Side-chain replacements in a nanobody modelled against a Fructilactobacillus DsbA family protein

Target, a DsbA family protein from Fructilactobacillus: MFEVYLFVNPACLKCLNSEREVTKVTEKLNCKVCLRFIPFISLGSINEANLLHIDSYQMTIDYKAALYQGGKKGRQFLQLIQELTLVKKRNYNDELAYHAALAVNLDLDMFKEDRLSSMVKENVSSDQKLVQEMGITNHDSLVMFDCNSSEHGVLVEKINNSQLKELFSDVINRNSFYNLKKLPNLRVL

Starting nanobody, numbered sequentially along the chain: QVQLVETGGGLVQAGGSLRLSCAASGRYFSRNNIAWFRQAPGTEREFVALITRRGSTNYADSVKGRFVISRDNDKNMAYLQMNSLKSEDTAIYYCGASFTDFFFVLTKAERYNYWGQGTQVTVSS

Backbone model:
Amino acid sequence: MFEVYLFVNPACLKCLNSEREVTKVTEKLNCKVCLRFIPFISLGSINEANLLHIDSYQMTIDYKAALYQGGKKGRQFLQLIQELTLVKKRNYNDELAYHAALAVNLDLDMFKEDRLSSMVKENVSSDQKLVQEMGITNHDSLVMFDCNSSEHGVLVEKINNSQLKELFSDVINRNSFYNLKKLPNLRVL
Amino acid sequence: QVQLVETGGGLVQAGGSLRLSCAASGRYFSRNNIAWFRQAPGTEREFVALITRRGSTNYADSVKGRFVISRDNDKNMAYLQMNSLKSEDTAIYYCGASFTDFFFVLTKAERYNYWGQGTQVTVSS
Repeated sequence: MFEVYLFVNPACLKCLNSEREVTKVTEKLNCKVCLRFIPFISLGSINEANLLHIDSYQMTIDYKAALYQGGKKGRQFLQLIQELTLVKKRNYNDELAYHAALAVNLDLDMFKEDRLSSMVKENVSSDQKLVQEMGITNHDSLVMFDCNSSEHGVLVEKINNSQLKELFSDVINRNSFYNLKKLPNLRVL
Repeated sequence: QVQLVETGGGLVQAGGSLRLSCAASGRYFSRNNIAWFRQAPGTEREFVALITRRGSTNYADSVKGRFVISRDNDKNMAYLQMNSLKSEDTAIYYCGASFTDFFFVLTKAERYNYWGQGTQVTVSS
């Protein structure tokens, strides 16, 4: 069993594409993979989103609130609000958030409460400190753990689709991190 | 904004059983990952067991097969069933809560946002 953490900028179209590819690849594996999308919020990423009039912080808050109702539902919520804002060019506001919550079958009252809570703000802040402590400096970074054999994770920065397919092909064939040392952007955590 | 209270500690003979409870105040219990840690005199706080908000569990090697963690979100409760107790299980047991999505870090005490006051477990030979 493997755990996969993909670090994503909610306001980044490239990240939406990576999320889709990781989902496709991990669903086709013959071993169990637990997939998580972790927001990457940096001063640079916030400034980029603001220049595009995209409230990436509120999108992050709302994604975290959705995650309290399930990992799959949370990921579906994130991808839907990314599609609506980044592809369909709609403004991110409460109406769009509530539309997305209903579309992925969230409890709307719970979602409304959680997105306003100090708890979700604390969660976002705490997880961003951990992102910094782990030395993750870029979105499109991926961390993977083999839950059966390793106490340490492997970080791959700026992963692209071909590296993603190669990485998961190795995991299937060897049930290990054997060929990861061939990736130029790899380090052990 | 979560307050935790541990109960169920006490004195028990080796080979015996004990059930610890962690009661949470507040309305956000279901959003938390919950863990038990323990601390013996002269040692650092040691990971015992965790249950994520999605119900996945993990155990320290020293307690695997003897301890069972569970949760009841309707009652805002988490439990640690401790069986086949040994003298080395003697410690203060702490319930911790964390909101993190980084489940792989949950074996580390510094990743928990909220703690109870602890309950003493003493295993006599």

All structures, and all judgements of whether binding rose, fell or held, were computed rather than measured.

In round 1, p.Phe102Tyr and p.Phe103Tyr in the binder's CDR3 gave far looser predicted binding than the starting reference. Phe102 had lain against target Phe7, Ile38, Asp127, Leu130, Val131 and Met134. Tyr102 hydrogen-bonded to target Asp127 but left Phe7, Val131 and Met134, and binder Thr100 and Asp101 lost their own bonds to Asp127. Tyr103 lost the backbone hydrogen bond to target Tyr5. A hydroxyl may have suited the largely hydrophobic site around position 102 poorly.

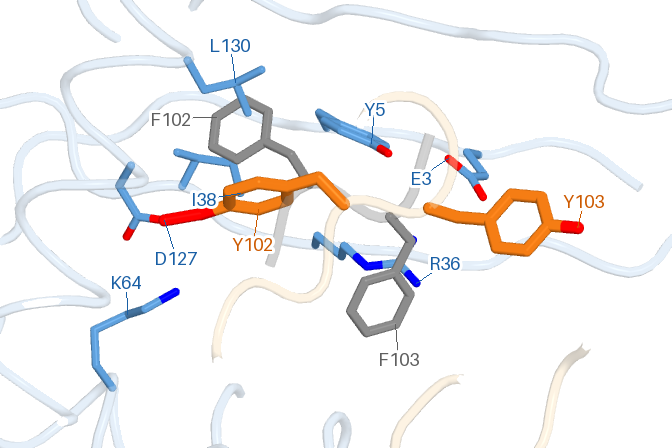
Binder p.Phe102Tyr and p.Phe103Tyr near target Tyr5, Ile38 and Asp127, with old side chains gray, new ones orange and target residues blue. Only one of the repeated predictions is pictured each time, with dashes for its possible hydrogen bonds; only those that persist from model to model count as bonds in the text.

When p.Phe102His and p.Phe104Met entered CDR3 in round 2, predicted affinity fell sharply. His102 also bonded to target Asp127 while leaving Phe7, Val131 and Met134. Met104 kept target Phe145 but exchanged Tyr5 and Met134 for Glu3 and Cys147. The loop lost hydrogen bonds to target Asp127 and Tyr5, suggesting that it had shifted.

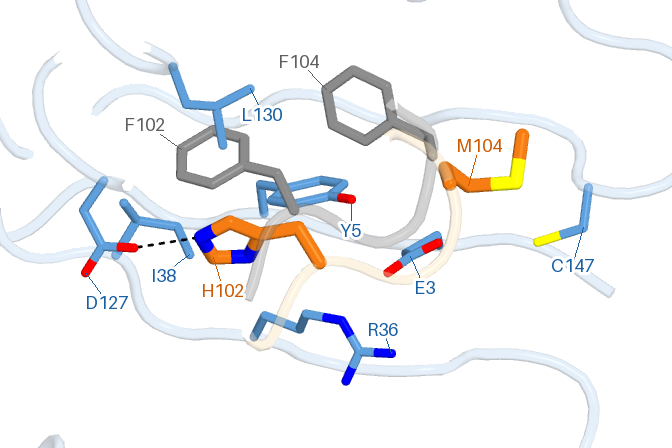
Binder p.Phe102His and p.Phe104Met near target Glu3, Tyr5, Asp127 and Cys147.

In round 3, the modelled effect of p.Arg27Leu in CDR1 and p.Arg111Thr in CDR3 was greatly reduced engagement. The arginines had formed salt bridges with target Glu113 and Glu133, respectively, and Arg111 had also rested on target Leu130. Neither neutral substitute made a lasting contact. The missing charge pairs were a plausible cause, though their shares could not be separated.

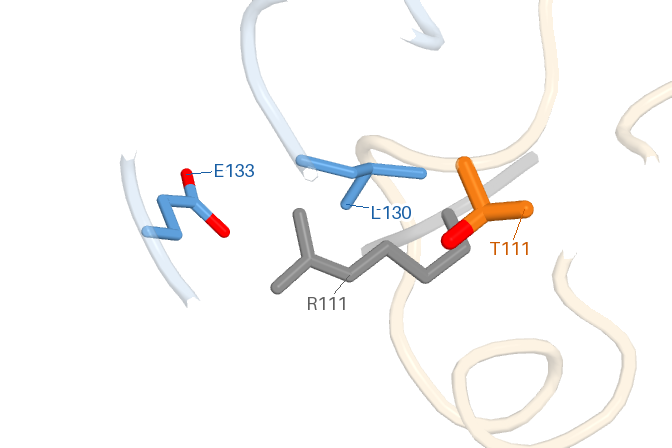
Binder p.Arg111Thr beside target Leu130 and Glu133.

Round 4 paired p.Arg53Tyr in CDR2 with p.Ser98Gly in CDR3, and predicted binding was indistinguishable from the reference. Tyr53 lay against target Tyr68 as the arginine had, suggesting that this contact needed no charge. Position 98 had no persistent contact in either form. Neither replacement was kept.

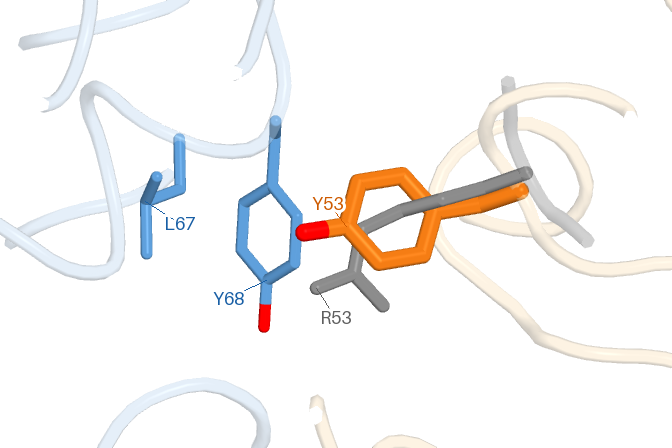
Binder p.Arg53Tyr beside target Leu67 and Tyr68.

With p.Ser56Glu in CDR2 and p.Phe99Val in CDR3, predicted affinity rose in round 5. Ser56 had made no stable contact, whereas Glu56 reached target Cys34 and formed a salt bridge with Arg36. The smaller Val99 preserved packing on target Met119 and Asn123 and the backbone hydrogen bond to Asn123. The added charge pair was the likelier source of the gain, and both replacements entered the reference.

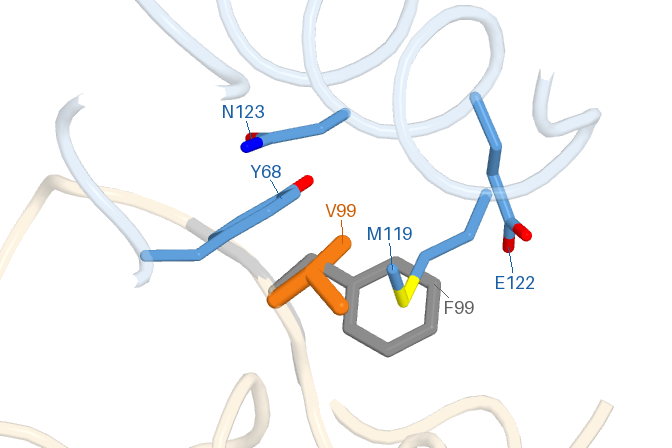
Binder p.Phe99Val among target Tyr68, Met119, Glu122 and Asn123.

In round 6, p.Phe102Leu and p.Phe104Pro greatly reduced modelled engagement. Leu102 retained only target Tyr5 and Leu130, giving up Phe7, Ile38, Asp127 and Met134. Pro104 met target Glu3 in place of Tyr5, Met134 and Phe145. Hydrophobic character alone seemed insufficient here, although proline may also have distorted the loop.

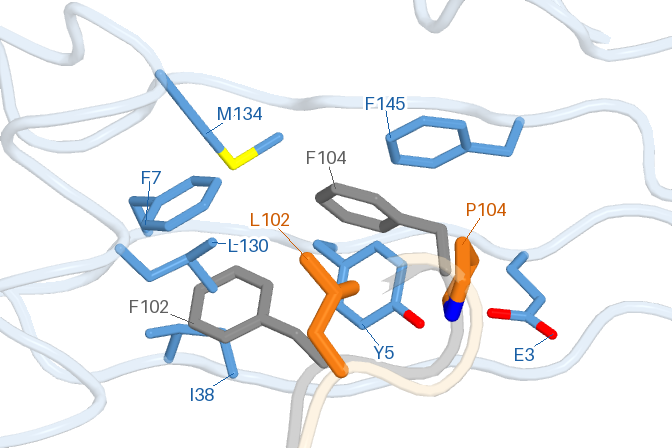
Binder p.Phe102Leu and p.Phe104Pro near target Tyr5, Phe7, Leu130, Met134 and Phe145.

Round 7 combined p.Glu56Ala with p.Phe102Tyr, and binding was predicted to be looser than the reference. Ala56 could not maintain the salt bridge to target Arg36. Tyr102 again left target Phe7 and Met134 and bonded to Asp127, while binder Thr100 lost its bond to that residue. Either change could have contributed.

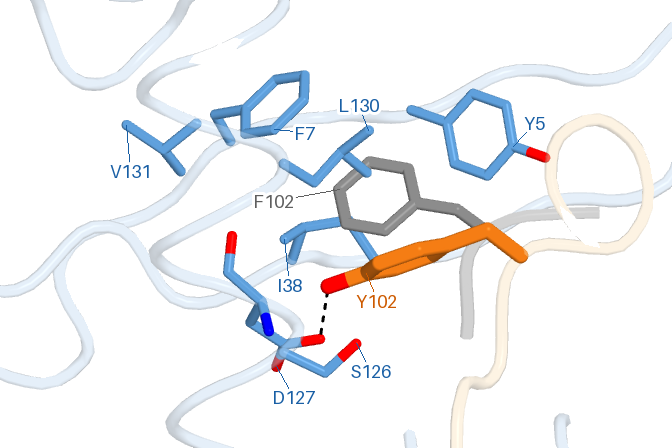
Binder p.Phe102Tyr among target Tyr5, Phe7, Ile38, Asp127 and Leu130.

When CDR1 received p.Arg27Trp and p.Arg31Tyr in round 8, predicted affinity fell. Trp27 lost the salt bridge to target Glu113 and only grazed Ser117. Tyr31 stayed against target Tyr68 and Met119, but left Met110 and made a hydrogen bond to Asp114 in place of a salt bridge. Removing both positive charges probably suited this acidic patch poorly.

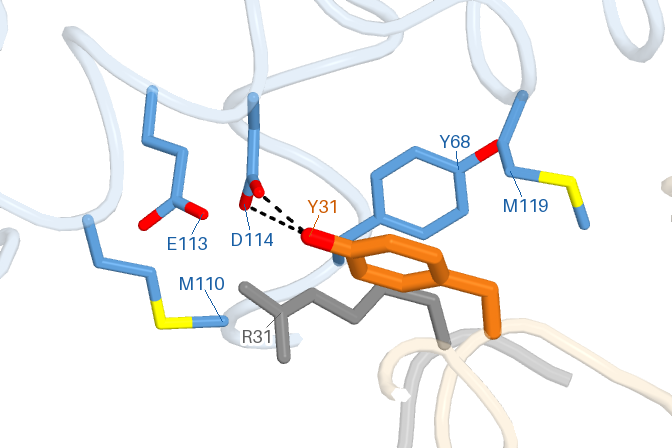
Binder p.Arg31Tyr near target Tyr68, Met110, Asp114 and Met119.

In round 9, p.Arg31Lys and p.Arg53Ser reduced modelled engagement. Lys31 preserved the salt bridge to target Asp114 and packing on Tyr68 and Met119, though not Met110. Ser53 no longer reached target Tyr68. Lost packing, rather than a lost salt bridge, therefore appeared to explain the decline.

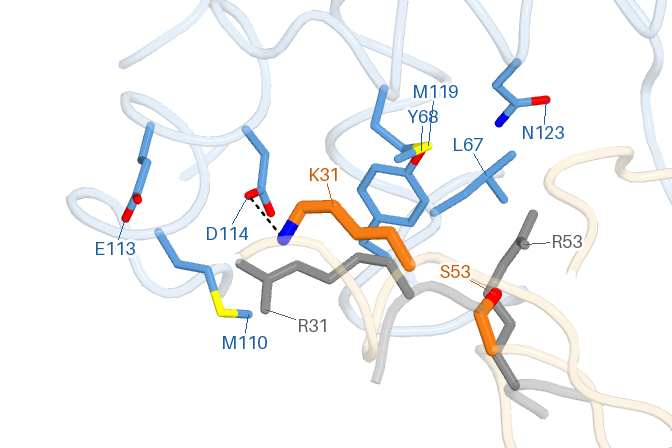
Binder p.Arg31Lys and p.Arg53Ser near target Tyr68, Met110, Asp114 and Met119.

Round 10 introduced p.Asn32Leu in CDR1 and p.Arg54Gly in CDR2, giving tighter predicted binding than the reference. Asn32 had only brushed target Met119, whereas Leu32 packed against it. Arg54 had sat near the like charges of target Arg36 and Arg75, and glycine removed that clash. Better hydrophobic contact and less repulsion could both have helped, and the pair was carried forward.

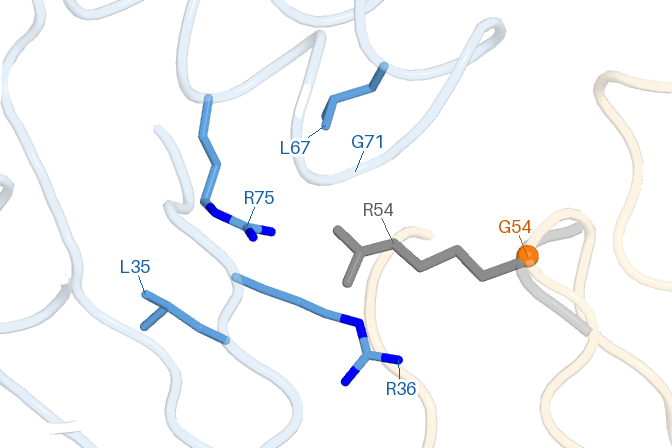
Binder p.Arg54Gly near target Arg36, Leu67 and Arg75.

With p.Asp101Glu and p.Phe102Asn in CDR3, predicted affinity dropped steeply in round 11. Glu101 kept the salt bridge to target Lys64 but lost the backbone hydrogen bond to Asp127. Asn102 bonded to target Asp127 while abandoning Phe7, Ile38, Val131 and Met134. Binder Glu56 also lost its salt bridge. A small polar side chain probably left the hydrophobic site underfilled.

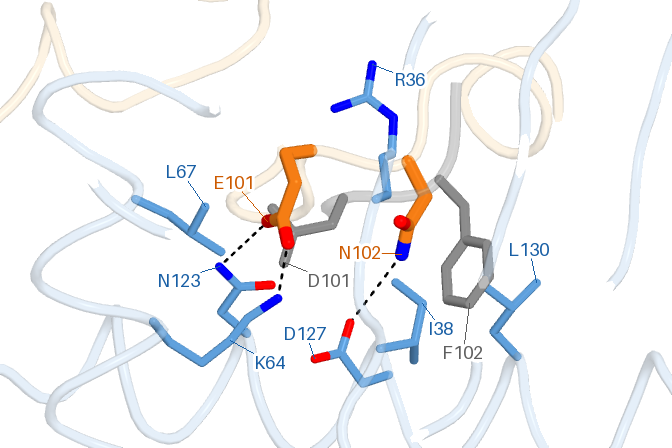
Binder p.Asp101Glu and p.Phe102Asn near target Ile38, Lys64, Asp127 and Leu130.

In round 12, p.Arg27Ser and p.Phe103Ile left modelled engagement comparable to the reference, and neither was retained. Ser27 gave up the salt bridge to target Glu113. Ile103 kept the backbone hydrogen bond to target Tyr5 and leaned on Arg36 instead of Glu3. The Arg27 charge pair thus looked dispensable, which pointed toward position 111 as the larger loss in round 3.

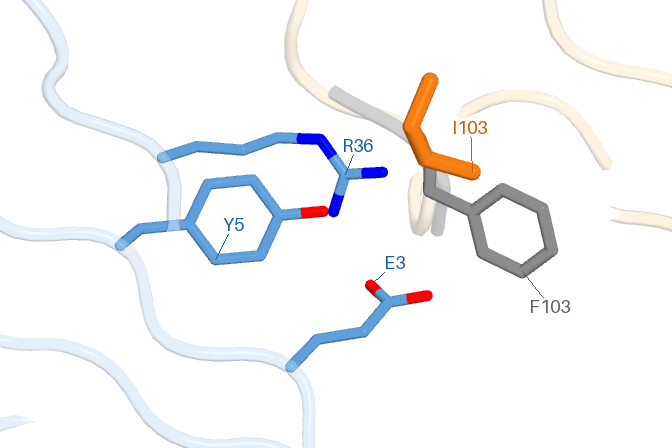
Binder p.Phe103Ile beside target Glu3, Tyr5 and Arg36.

Round 13 paired p.Tyr28Arg in CDR1 with p.Phe104Ile, and predicted binding was much the same as the reference, which stood. Arg28 left target Ser117, stayed on Met119 and formed salt bridges with Glu113 and Asp114. Ile104 lost target Met134 but held Tyr5 and Phe145, adding a backbone hydrogen bond to Tyr5. Gains and losses may have cancelled, or both may have been small.

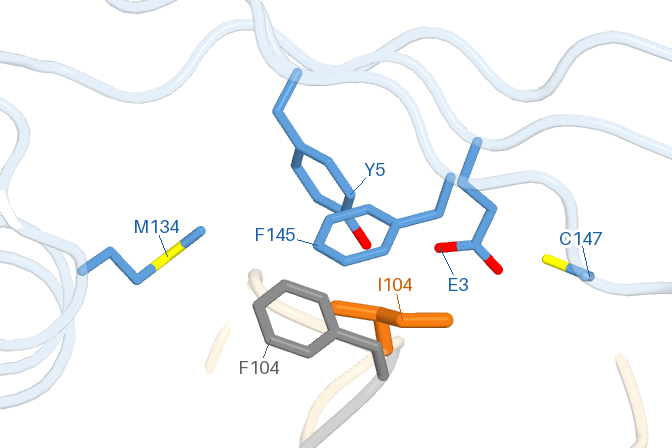
Binder p.Phe104Ile near target Tyr5, Met134 and Phe145.

When p.Arg27Asn and p.Tyr28Glu were introduced in round 14, predicted affinity held, and the reference was unchanged. Asn27 hydrogen-bonded to target Glu113 in place of the salt bridge, while Glu28 kept Met119 and lost Ser117. Tolerance of an acid so near an acidic patch suggested that this end of CDR1 was permissive.

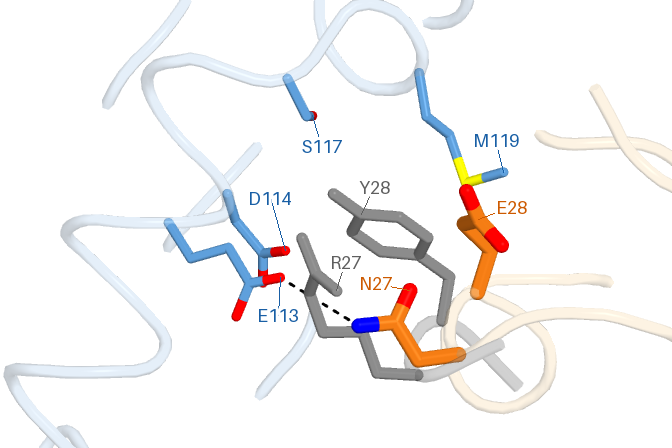
Binder p.Arg27Asn and p.Tyr28Glu near target Glu113, Asp114, Ser117 and Met119.

In round 15, p.Ser30Ala in CDR1 and p.Phe103Tyr reduced modelled engagement. Ala30 lost the serine's marginal contact with target Tyr68 and Met110. Tyr103 kept the backbone bond to target Tyr5 and moved from Glu3 to Arg36, much as the tolerated isoleucine had. These contacts did not clearly explain the decline.

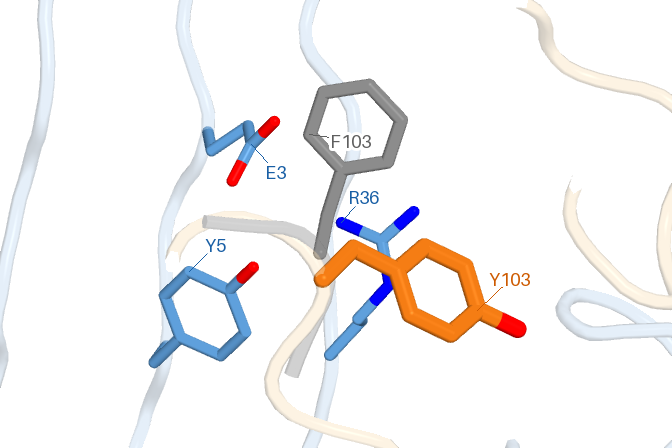
Binder p.Phe103Tyr beside target Glu3, Tyr5 and Arg36.

Round 16 combined p.Leu32Glu with p.Asp101Tyr, giving far looser predicted binding than the reference. Glu32 lost the packing on target Met119. Tyr101 kept its backbone bonds and lay against target Arg36, Ile38 and Leu67, but forfeited the salt bridge to Lys64. The new packing apparently did not offset these losses, even with the like-charge approach to target Asp127 gone.

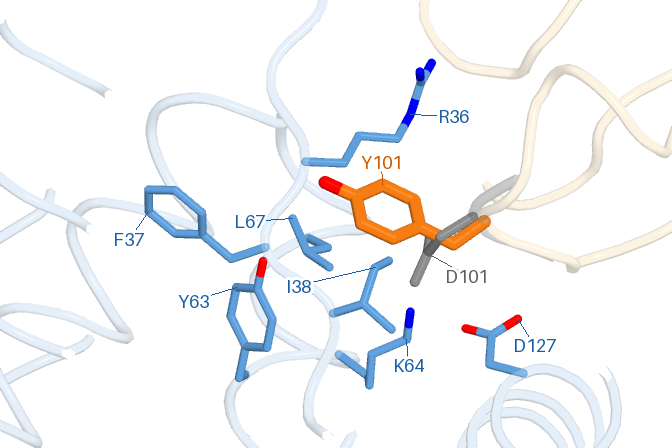
Binder p.Asp101Tyr near target Arg36, Ile38, Lys64, Leu67 and Asp127.

With p.Thr52Asn and p.Arg53Tyr in CDR2, predicted affinity rose in round 17, and both joined the reference. Asn52 lightly touched target Arg36, where threonine had made no lasting contact, and Tyr53 kept the packing on target Tyr68. Elsewhere, binder Phe104 gained a backbone bond to target Tyr5, and binder Arg111 regained target Leu130. Because Tyr53 had brought no gain in the round 4 pairing, the benefit may have depended on Asn52 or on the altered background.

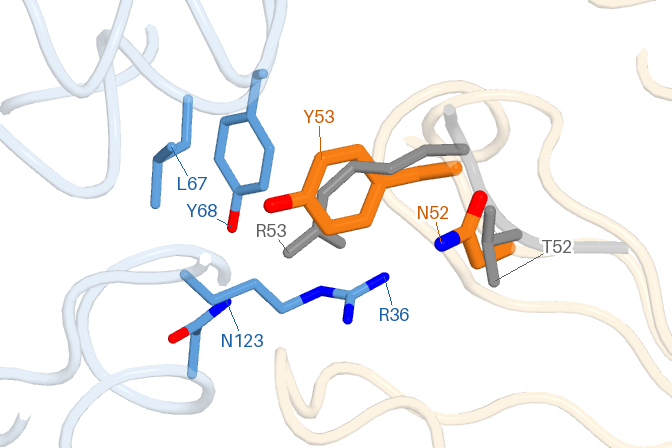
Binder p.Thr52Asn and p.Arg53Tyr near target Arg36, Leu67 and Tyr68.

In round 18, p.Asp101Tyr and p.Phe103Ala greatly reduced modelled engagement. Tyr101 again traded the salt bridge to target Lys64 for packing on Arg36, Ile38 and Leu67. Ala103 kept its backbone bond to target Tyr5 but reached neither Glu3 nor Arg36, and binder Val99 and Phe104 each lost a backbone bond. Both Tyr101 designs fared poorly, implicating the aspartate without isolating it.

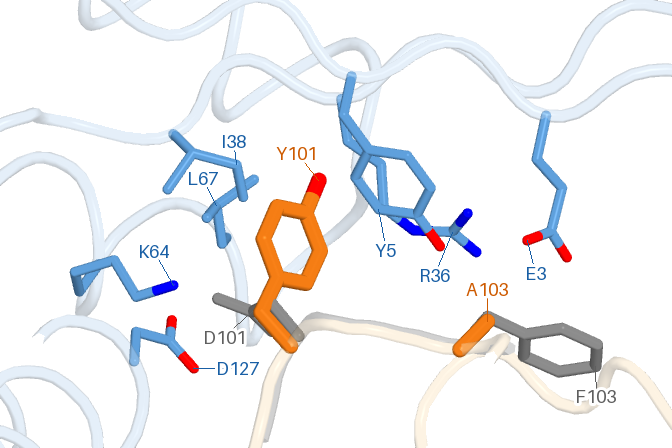
Binder p.Asp101Tyr and p.Phe103Ala near target Glu3, Tyr5, Arg36 and Lys64.

The best design was the round 17 reference, carrying p.Asn32Leu, p.Thr52Asn, p.Arg53Tyr, p.Arg54Gly, p.Ser56Glu and p.Phe99Val. Its interface was modelled with confidence, and it was predicted to bind far better than the starting nanobody.

Final nanobody: QVQLVETGGGLVQAGGSLRLSCAASGRYFSRLNIAWFRQAPGTEREFVALINYGGETNYADSVKGRFVISRDNDKNMAYLQMNSLKSEDTAIYYCGASVTDFFFVLTKAERYNYWGQGTQVTVSS

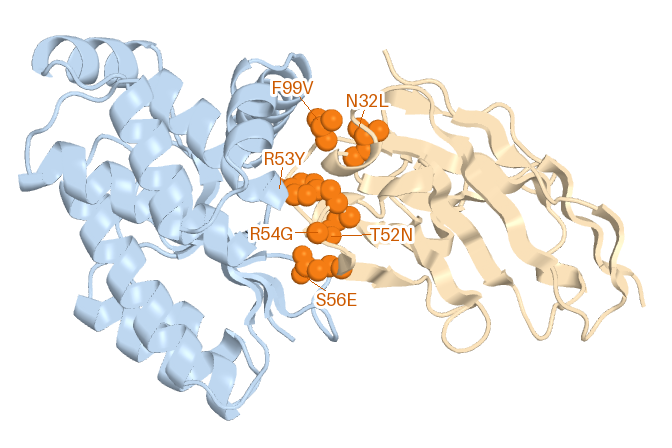
The whole final complex, with the target pale blue, the binder pale orange and side chains that differ from the start as orange spheres.

Replacements were always paired, so preferences at single positions remained inferences. The predictions favored a CDR3 centered on Phe102, which covered target Tyr5, Phe7, Ile38, Leu130, Val131 and Met134. Every design with a polar or smaller residue there lost contact with target Phe7 and Met134 and fared worse. Positions 103 and 104 suited sizeable hydrophobic side chains, phenylalanine or isoleucine, with backbone bonding to target Tyr5. Binder Thr100 and the Asp101 backbone secured target Asp127.

Around this core, the predictions favored complementary charges: binder Asp101 with target Lys64, Glu56 with target Arg36, Arg31 with target Asp114, and Arg111 with target Glu133. They also favored hydrophobic residues at binder positions 32 and 99 against target Met119, and a large side chain at 53 against target Tyr68, while 27 and 28 tolerated variety. They disfavored a positive charge at binder position 54 near target Arg36 and Arg75, tyrosine at 101 or 103, and any exchange of the Phe102 packing for a hydrogen bond to target Asp127.